Interviewer: The target is an archaeal Lrp/AsnC family transcriptional regulator: MTKHAFVLINVDIGTEKEILSELKKIPYIKEAWMVYGVYDMVVKIEADSLEQVKEAISSNIRKLEGVRNTLTLIPIEGFTS

The starting antibody Fv, numbered sequentially along its heavy chain (HC) and light chain (LC), is: VH: QVQLVQSGAEVKKPGSSVKVSCKASGGSIIYSRISWVRQAPGQGLEWMGWIGVLSGITNYAQKFQGRVIITADESSNTAYMELNSLKSEDTAVYYCAKGNKPVDGSDGDFSSYGLDIWGQGTMVTVSS VL: DIVLTQTPLSLPVSLGDQASISCRSSQSSLDKRLELDLHWYLQKPGQSPKLLIYKMSNRASGVPDRFSGSGSGTDFTLKISRVEAEDLGVYFCSQMGYGARITFGAGTKLELK

Predicted starting complex, target first:
Amino acid sequence: MTKHAFVLINVDIGTEKEILSELKKIPYIKEAWMVYGVYDMVVKIEADSLEQVKEAISSNIRKLEGVRNTLTLIPIEGFTS
Amino acid sequence: QVQLVQSGAEVKKPGSSVKVSCKASGGSIIYSRISWVRQAPGQGLEWMGWIGVLSGITNYAQKFQGRVIITADESSNTAYMELNSLKSEDTAVYYCAKGNKPVDGSDGDFSSYGLDIWGQGTMVTVSS
Amino acid sequence: DIVLTQTPLSLPVSLGDQASISCRSSQSSLDKRLELDLHWYLQKPGQSPKLLIYKMSNRASGVPDRFSGSGSGTDFTLKISRVEAEDLGVYFCSQMGYGARITFGAGTKLELK
């Protein structure tokens, strides 16, 4: 069963396009969006295991120099149309 | 711990170019921005620009726009700074520098960590 | 780009004195993220700069607790409670502005009277 997470991130102010370009190169990231709100961006991760999800967050996203913090949301139930 | 080691000192004539290398060891720079900062003799620090290594995107200080080219080669773990059309006022020590960002789970922090890791500096002398 | 104004440019001291160095930013304090992006560096003669204080008030690894940073709005201060010989050198403030563009203050030379 595919595992996924949504990650809210804050980045260095005014670098959203740089970070968006970098996120495109990280494995398991399926979507990344600049948003308005308390956080700067929303990222969707899909992988085969929760370990791969955790790796994408801790070993890739958080290591990007321009990423200041992350908040991980593990979905319980939902749908896509 | 990442260490940055720069290429050796250079003596250049006005109108020429210089390319300084910055090789990292002890960790990959793939997720880093590499900044270049110079210091003329007896003067302060002057930020020239950075490269985001993963994206290849650069941001240059306006003073150097059009004369500076910052590049990186992930496979050799090395960043480069090229300065063109050299003048005597470009005589300076050139540093590469990066942040050191330990992995943790802290949230709500909206600040940067600064430039924690510096190369040893490369003296570039421009004289006729 | 942000302009950082340091005062004084030269600070003569005796060993054991308290020292205080100011850094003022041209950037508005209305964006708290930029306020926290202020850092302090010490450069000793013949050496690369060394990070001293990051995010306004956090000491970098190995930095003695006699160093403290504070500030609010556009006004920031580095204090040394008791100057030692190893503290002599040039202090720079630095701020990351919009687009992660970096600027430095002109420096403050801490030197013996």

Designer: Every structure and binding effect discussed here is a computational prediction, not a measurement.

Interviewer: The first round puts threonine in place of HC Ser32 and glycine in place of HC Ser111. What is the predicted effect on binding?

Designer: Essentially none, so the start remains our working design. Before and after, these positions only graze target Glu65 and Arg68, respectively. A new contact between LC Asp31 and target Ile13 brings no evident benefit.

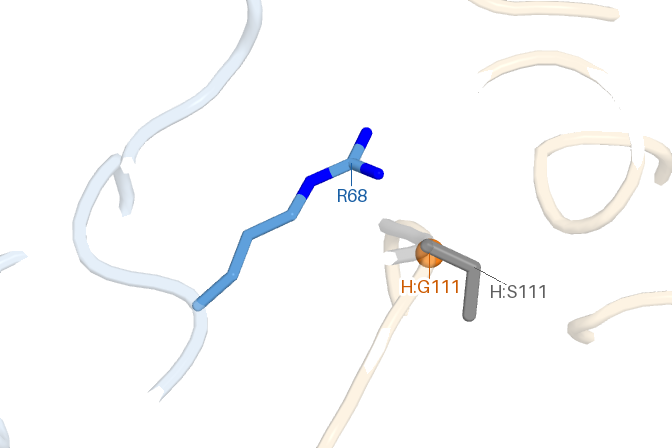
Glycine (orange) replaces HC Ser111 (gray) near target Arg68 (blue). These views use one predicted model apiece and draw its polar contacts as dashes; the text follows the consensus of the predictions, so the two can differ.

Interviewer: Is phenylalanine in place of HC Ser55, with glutamate in place of LC Tyr98, harmful or helpful?

Designer: Very harmful, the prediction says. Phenylalanine extends contact from target Glu22 to Ser21 and Lys25, but glutamate gives up target Gly14, keeping only Ile13. HC Arg33 and Trp50 also lose their hold on target Glu18, which may outweigh the added packing.

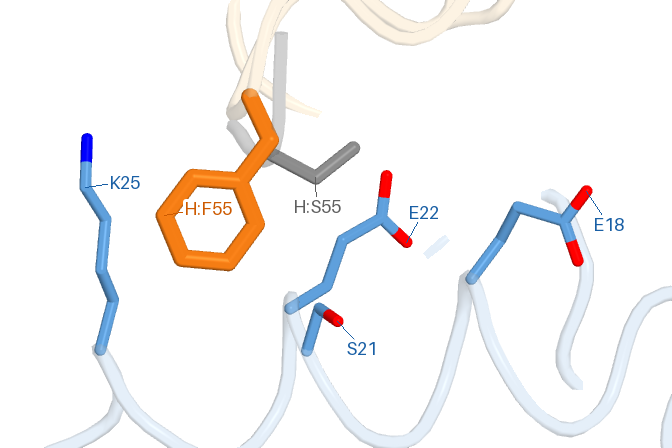
Phenylalanine replaces HC Ser55 near target Glu18, Ser21, Glu22 and Lys25.

Interviewer: Serine in place of HC Arg33, with phenylalanine in place of LC Arg33, makes a better binder. Agree or disagree?

Designer: Disagree; predicted binding is far worse, with no reliable pose. The HC arginine formed salt bridges with target Asp12 and Glu18, and the LC arginine with target Asp40. Neutral replacements probably leave those acids without partners.

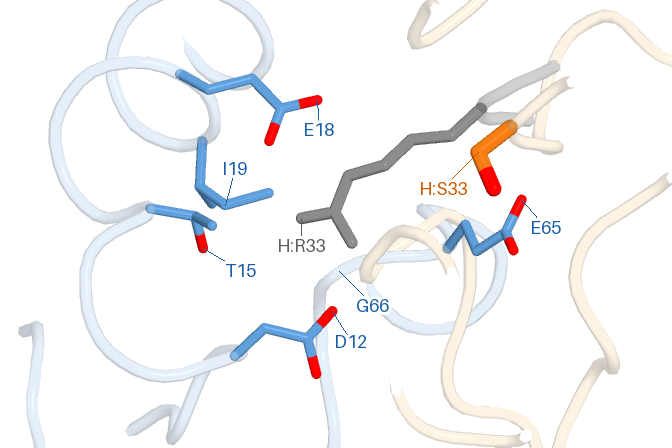
Serine replaces HC Arg33, overlaid on the earlier pose near target Asp12, Glu18 and Glu65.

Interviewer: Sum up tryptophan in place of HC Ser32 and valine in place of HC Ser111.

Designer: A steep predicted decline. The serines only brushed target Glu65 and Arg68, yet the variant cannot be placed confidently. There may be too little room for larger side chains.

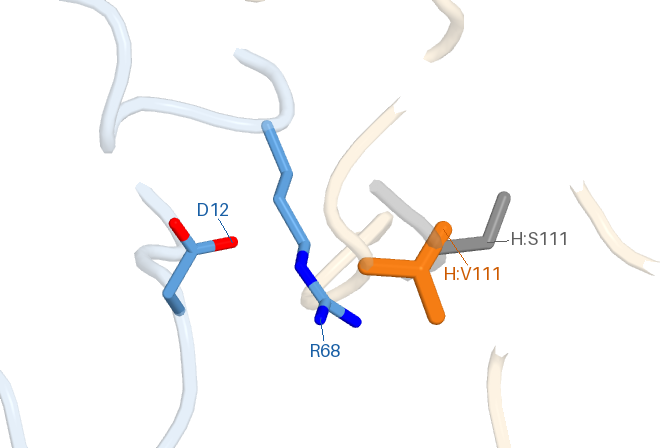
Valine replaces HC Ser111, overlaid on the earlier pose near target Asp12 and Arg68.

Interviewer: Does valine in place of HC Gly99, with aspartate in place of HC Gly105, help or hurt?

Designer: It helps predicted binding, and both swaps enter the working design. Position 99 trades a backbone hydrogen bond to target Glu65 for packing against it. Position 105, formerly just brushing target Arg62, now bonds to it through its backbone. Replacing flexible glycines may steady this loop, though neither swap can be credited alone.

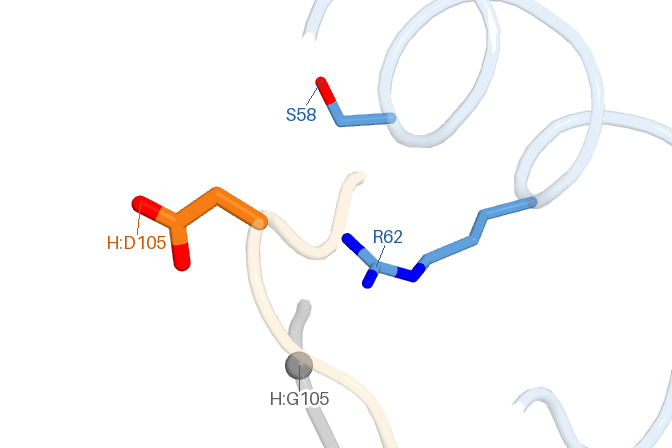
Aspartate replaces HC Gly105 near target Ser58 and Arg62, with the old binder overlaid on the new pose.

Interviewer: Suppose I claim that phenylalanine in place of HC Tyr31 and glycine in place of HC Ser112 improve binding.

Designer: The prediction agrees, and both are kept. Phenylalanine loses the hydrogen bond to target Asn60 but still lies against Asn60, Lys63 and Leu64. Position 112 still only grazes target Arg68, while neighboring HC Ser111 gains packing and a backbone bond there, perhaps because glycine lets the loop adjust. LC Arg33 also gains a bond to target Val11's backbone.

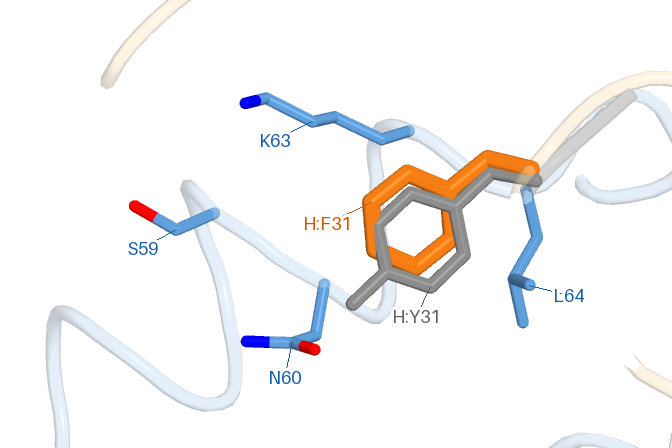
Phenylalanine replaces HC Tyr31 near target Asn60, Lys63 and Leu64.

Interviewer: What effect comes of lysine in place of HC Asp105 and leucine in place of LC Tyr98?

Designer: Practically none is predicted, so neither stays. Lysine keeps the backbone bond to target Arg62 despite the reversed charge, and leucine covers target Ile13 as tyrosine did.

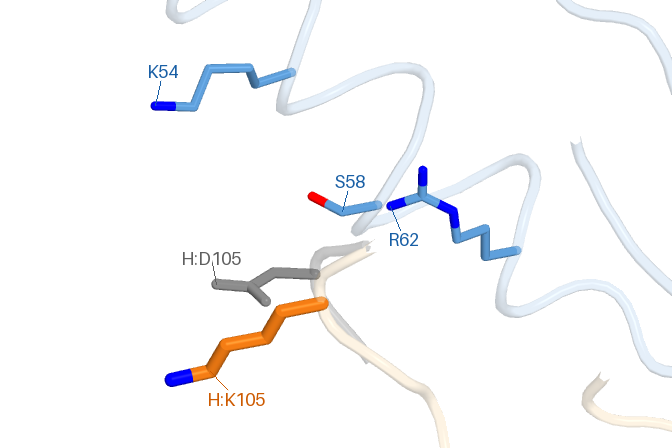
Lysine replaces HC Asp105 near target Lys54, Ser58 and Arg62.

Interviewer: Histidine in place of HC Phe31 and aspartate in place of HC Ser55: helpful or harmful?

Designer: Severely harmful in the model, which finds no dependable pose. Polar histidine may pack less well against target Lys63 and Leu64, and aspartate may repel target Glu22, which the serine touched.

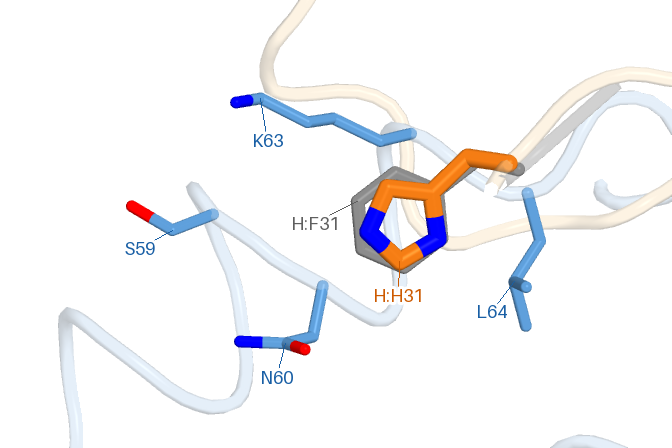
Histidine replaces HC Phe31, overlaid on the earlier pose near target Asn60, Lys63 and Leu64.

Interviewer: Would you agree that lysine in place of HC Val99, with methionine in place of HC Asp107, binds better?

Designer: No, it is predicted about equal and is set aside. Lysine still rests against target Glu65. Methionine loses aspartate's salt bridge to target Arg62 and hydrogen bonds to Thr70 and Thr72, and neighboring loop contacts go too. The contacts don't explain why this costs so little.

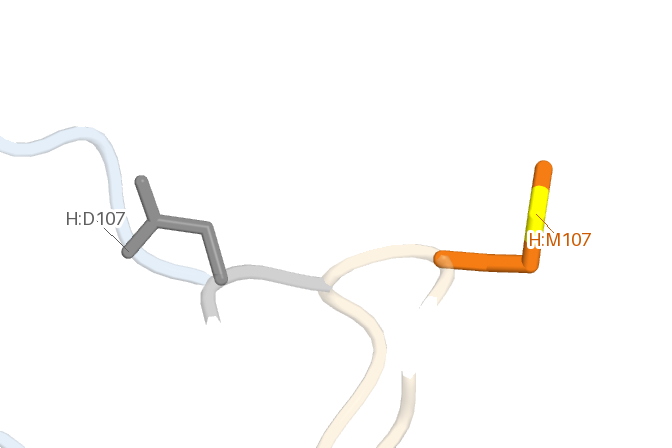
Methionine replaces HC Asp107, with the old binder overlaid on the new pose.

Interviewer: Your short verdict on glycine in place of HC Ser106 and glutamate in place of HC Asp109?

Designer: No real predicted change. Glycine preserves the backbone bond to target Arg62, and either acid only skims target Arg68 and Asn69. Some contacts elsewhere disappear without evident cost.

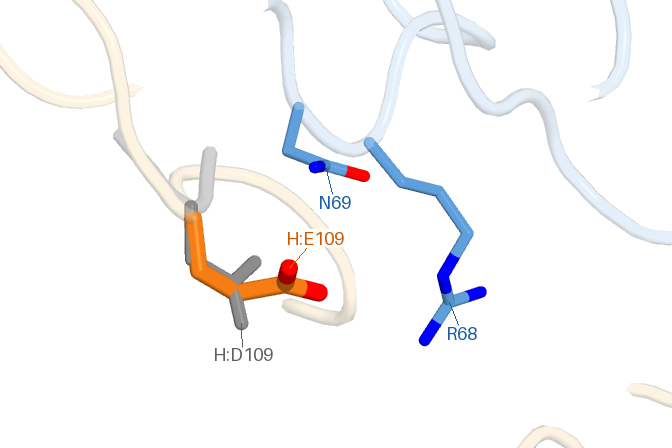
Glutamate replaces HC Asp109 near target Arg68 and Asn69.

Interviewer: Do isoleucine in place of LC Gly97 and phenylalanine in place of LC Gly99 help or harm the complex?

Designer: They harm it, as modelled. Position 97 loses its faint touch on target Ile13, while phenylalanine keeps the backbone bond to Ile13 and adds packing against Gly14. Elsewhere some contacts form, but LC Arg33 loses target Val11. This loop may need glycine's flexibility.

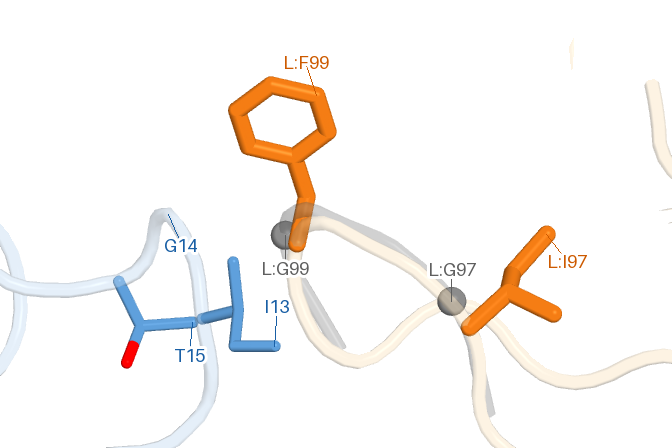
Isoleucine and phenylalanine replace LC Gly97 and Gly99 near target Ile13, Gly14 and Thr15.

Interviewer: Methionine in place of HC Asp105, with serine in place of LC Gly99, beats the working design. Agree?

Designer: Disagree; computed binding is worse. Both positions keep their backbone bonds, and serine adds a hydrogen bond to target Gly14, but HC Ser111 loses its backbone bond with target Arg68. That loss could be responsible, as could replacing LC Gly99 again.

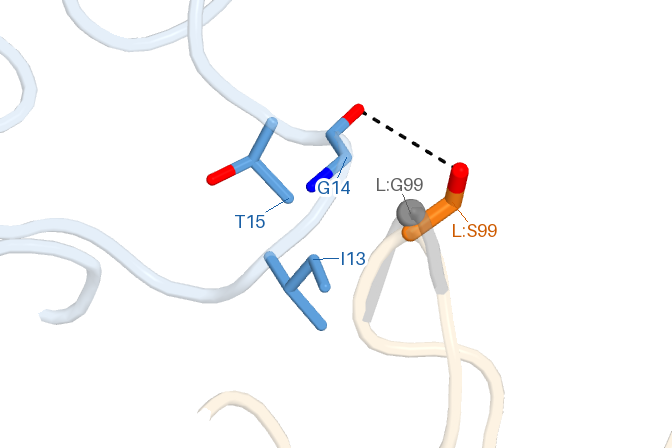
Serine replaces LC Gly99 near target Ile13, Gly14 and Thr15.

Interviewer: Briefly, what follows from tryptophan in place of HC Ser32 and asparagine in place of HC Ser55?

Designer: A large predicted decline, without a trustworthy pose. The serines sat by target Glu65 and Glu22, respectively. Both variants with tryptophan at 32 fare badly, suggesting crowding, though neither isolates it.

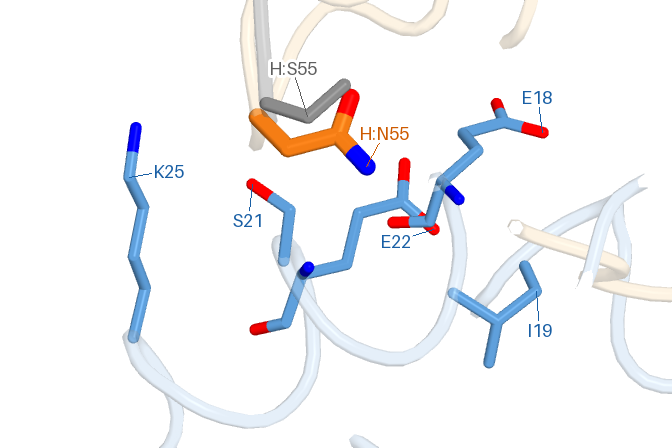
Asparagine replaces HC Ser55, overlaid on the earlier pose near target Glu18, Glu22 and Lys25.

Interviewer: Is tryptophan in place of HC Arg33, with histidine in place of HC Asp107, helpful or harmful?

Designer: Very harmful to predicted binding. Tryptophan finds new packing, including target Thr15 and Ile19, but forfeits the salt bridges to Asp12 and Glu18. Histidine loses the bonds to target Arg62, Thr70 and Thr72. Since losing HC Asp107 was tolerated earlier, the missing arginine is the likelier cause.

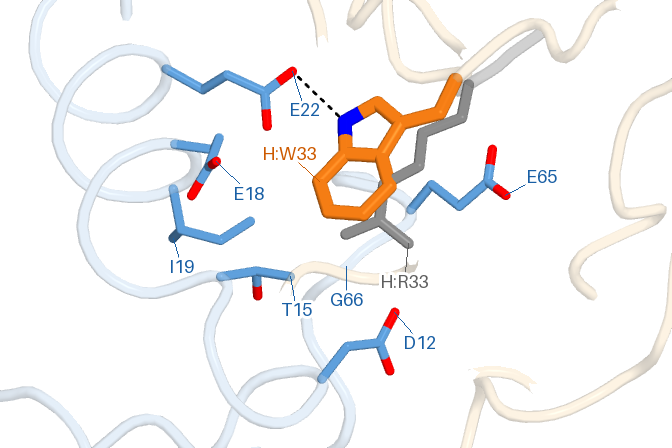
Tryptophan replaces HC Arg33 near target Asp12, Thr15, Glu18, Ile19 and Glu65.

Interviewer: My claim is that tyrosine in place of HC Phe31 and lysine in place of LC Met96 strengthen binding. Do you agree?

Designer: No, the prediction is about level. Tyrosine restores the hydrogen bond to target Asn60 and adds one to Ser59's backbone. Lysine turns packing against target Asp12 into a salt bridge but sits near target Arg68, where repulsion may cancel the gain.

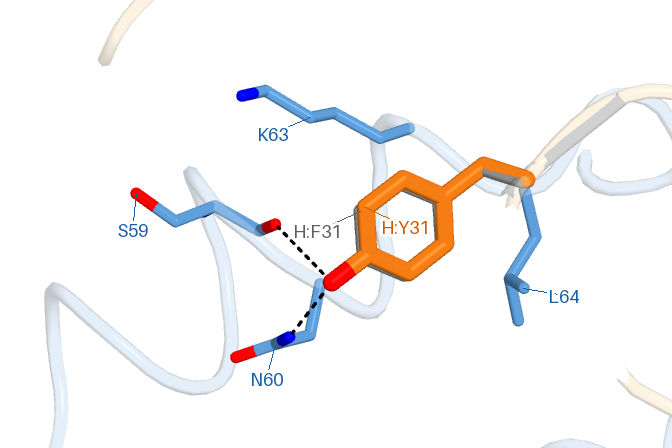
Tyrosine replaces HC Phe31 near target Ser59, Asn60, Lys63 and Leu64.

Interviewer: What is the consequence of asparagine in place of HC Ser32 and lysine in place of HC Val99?

Designer: Next to none is predicted. Position 32 still skims target Glu65, and lysine packs against that glutamate as valine did, without forming a salt bridge.

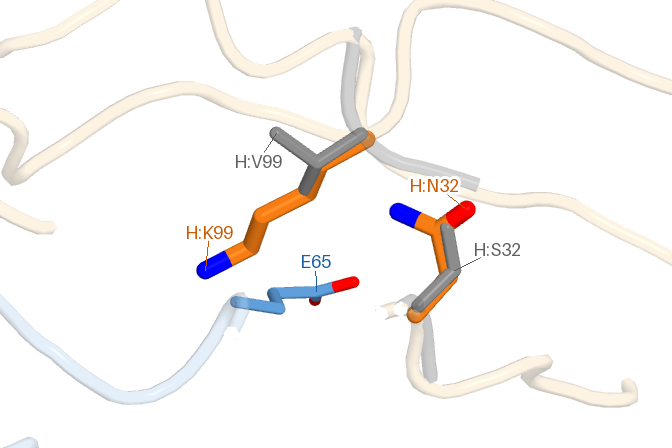
Asparagine and lysine replace HC Ser32 and Val99 near target Glu65.

Interviewer: Does tryptophan in place of HC Phe31, with threonine in place of HC Val99, help or hurt?

Designer: It hurts predicted binding. Tryptophan keeps phenylalanine's contacts, while threonine exchanges packing against target Glu65 for a hydrogen bond. The larger ring may fit less comfortably, or the packing that valine and lysine both supplied may matter.

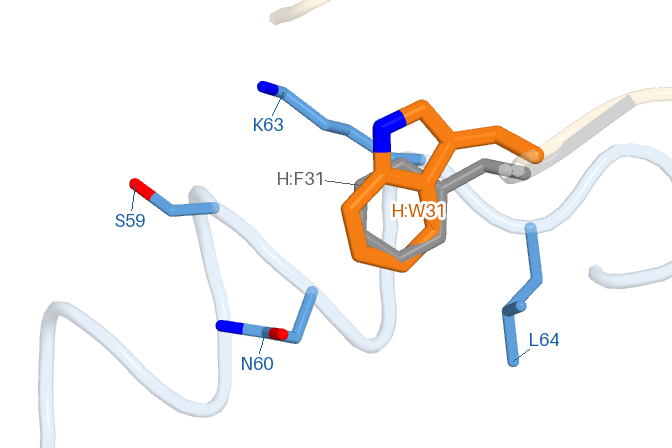
Tryptophan replaces HC Phe31 near target Asn60, Lys63 and Leu64.

Interviewer: Which design comes out best overall?

Designer: The one carrying HC Phe31, Val99, Asp105 and Gly112. It is predicted to bind far better than the start, with a confidently modelled interface: VH: QVQLVQSGAEVKKPGSSVKVSCKASGGSIIFSRISWVRQAPGQGLEWMGWIGVLSGITNYAQKFQGRVIITADESSNTAYMELNSLKSEDTAVYYCAKVNKPVDDSDGDFSGYGLDIWGQGTMVTVSS VL: DIVLTQTPLSLPVSLGDQASISCRSSQSSLDKRLELDLHWYLQKPGQSPKLLIYKMSNRASGVPDRFSGSGSGTDFTLKISRVEAEDLGVYFCSQMGYGARITFGAGTKLELK

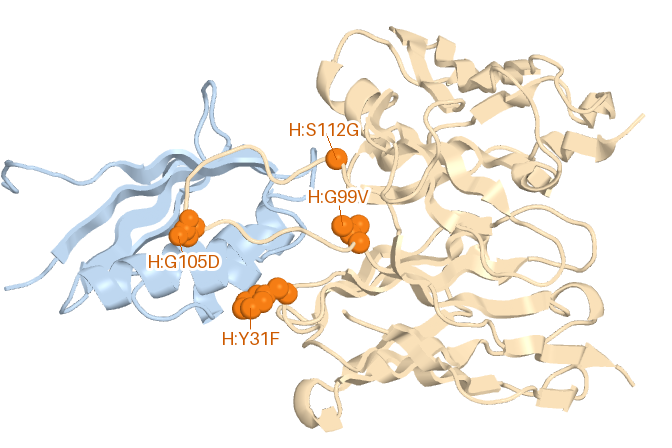
The final complex shows the target in pale blue, the binder in pale orange and the changed side chains as orange spheres.

Interviewer: So what does this target want from a binder?

Designer: The predictions favor positive charge facing its acids, especially HC Arg33 against target Asp12 and Glu18. The best design also pairs LC Arg33 with target Asp40, and LC Asp37 with target Arg68. Phenylalanine or tyrosine suits HC 31, against target Asn60, Lys63 and Leu64, and tyrosine or leucine suits LC 98, against target Ile13.

The long HC loop does best with a side chain at 99 that packs against target Glu65, and with backbone bonds to target Arg62 and Arg68. Side-chain identity seems less critical at HC 105 to 107.

The predictions argue against removing HC Arg33, putting great bulk at HC 32, or replacing the small HC Ser55 or LC Gly99, though each warning rests on paired swaps.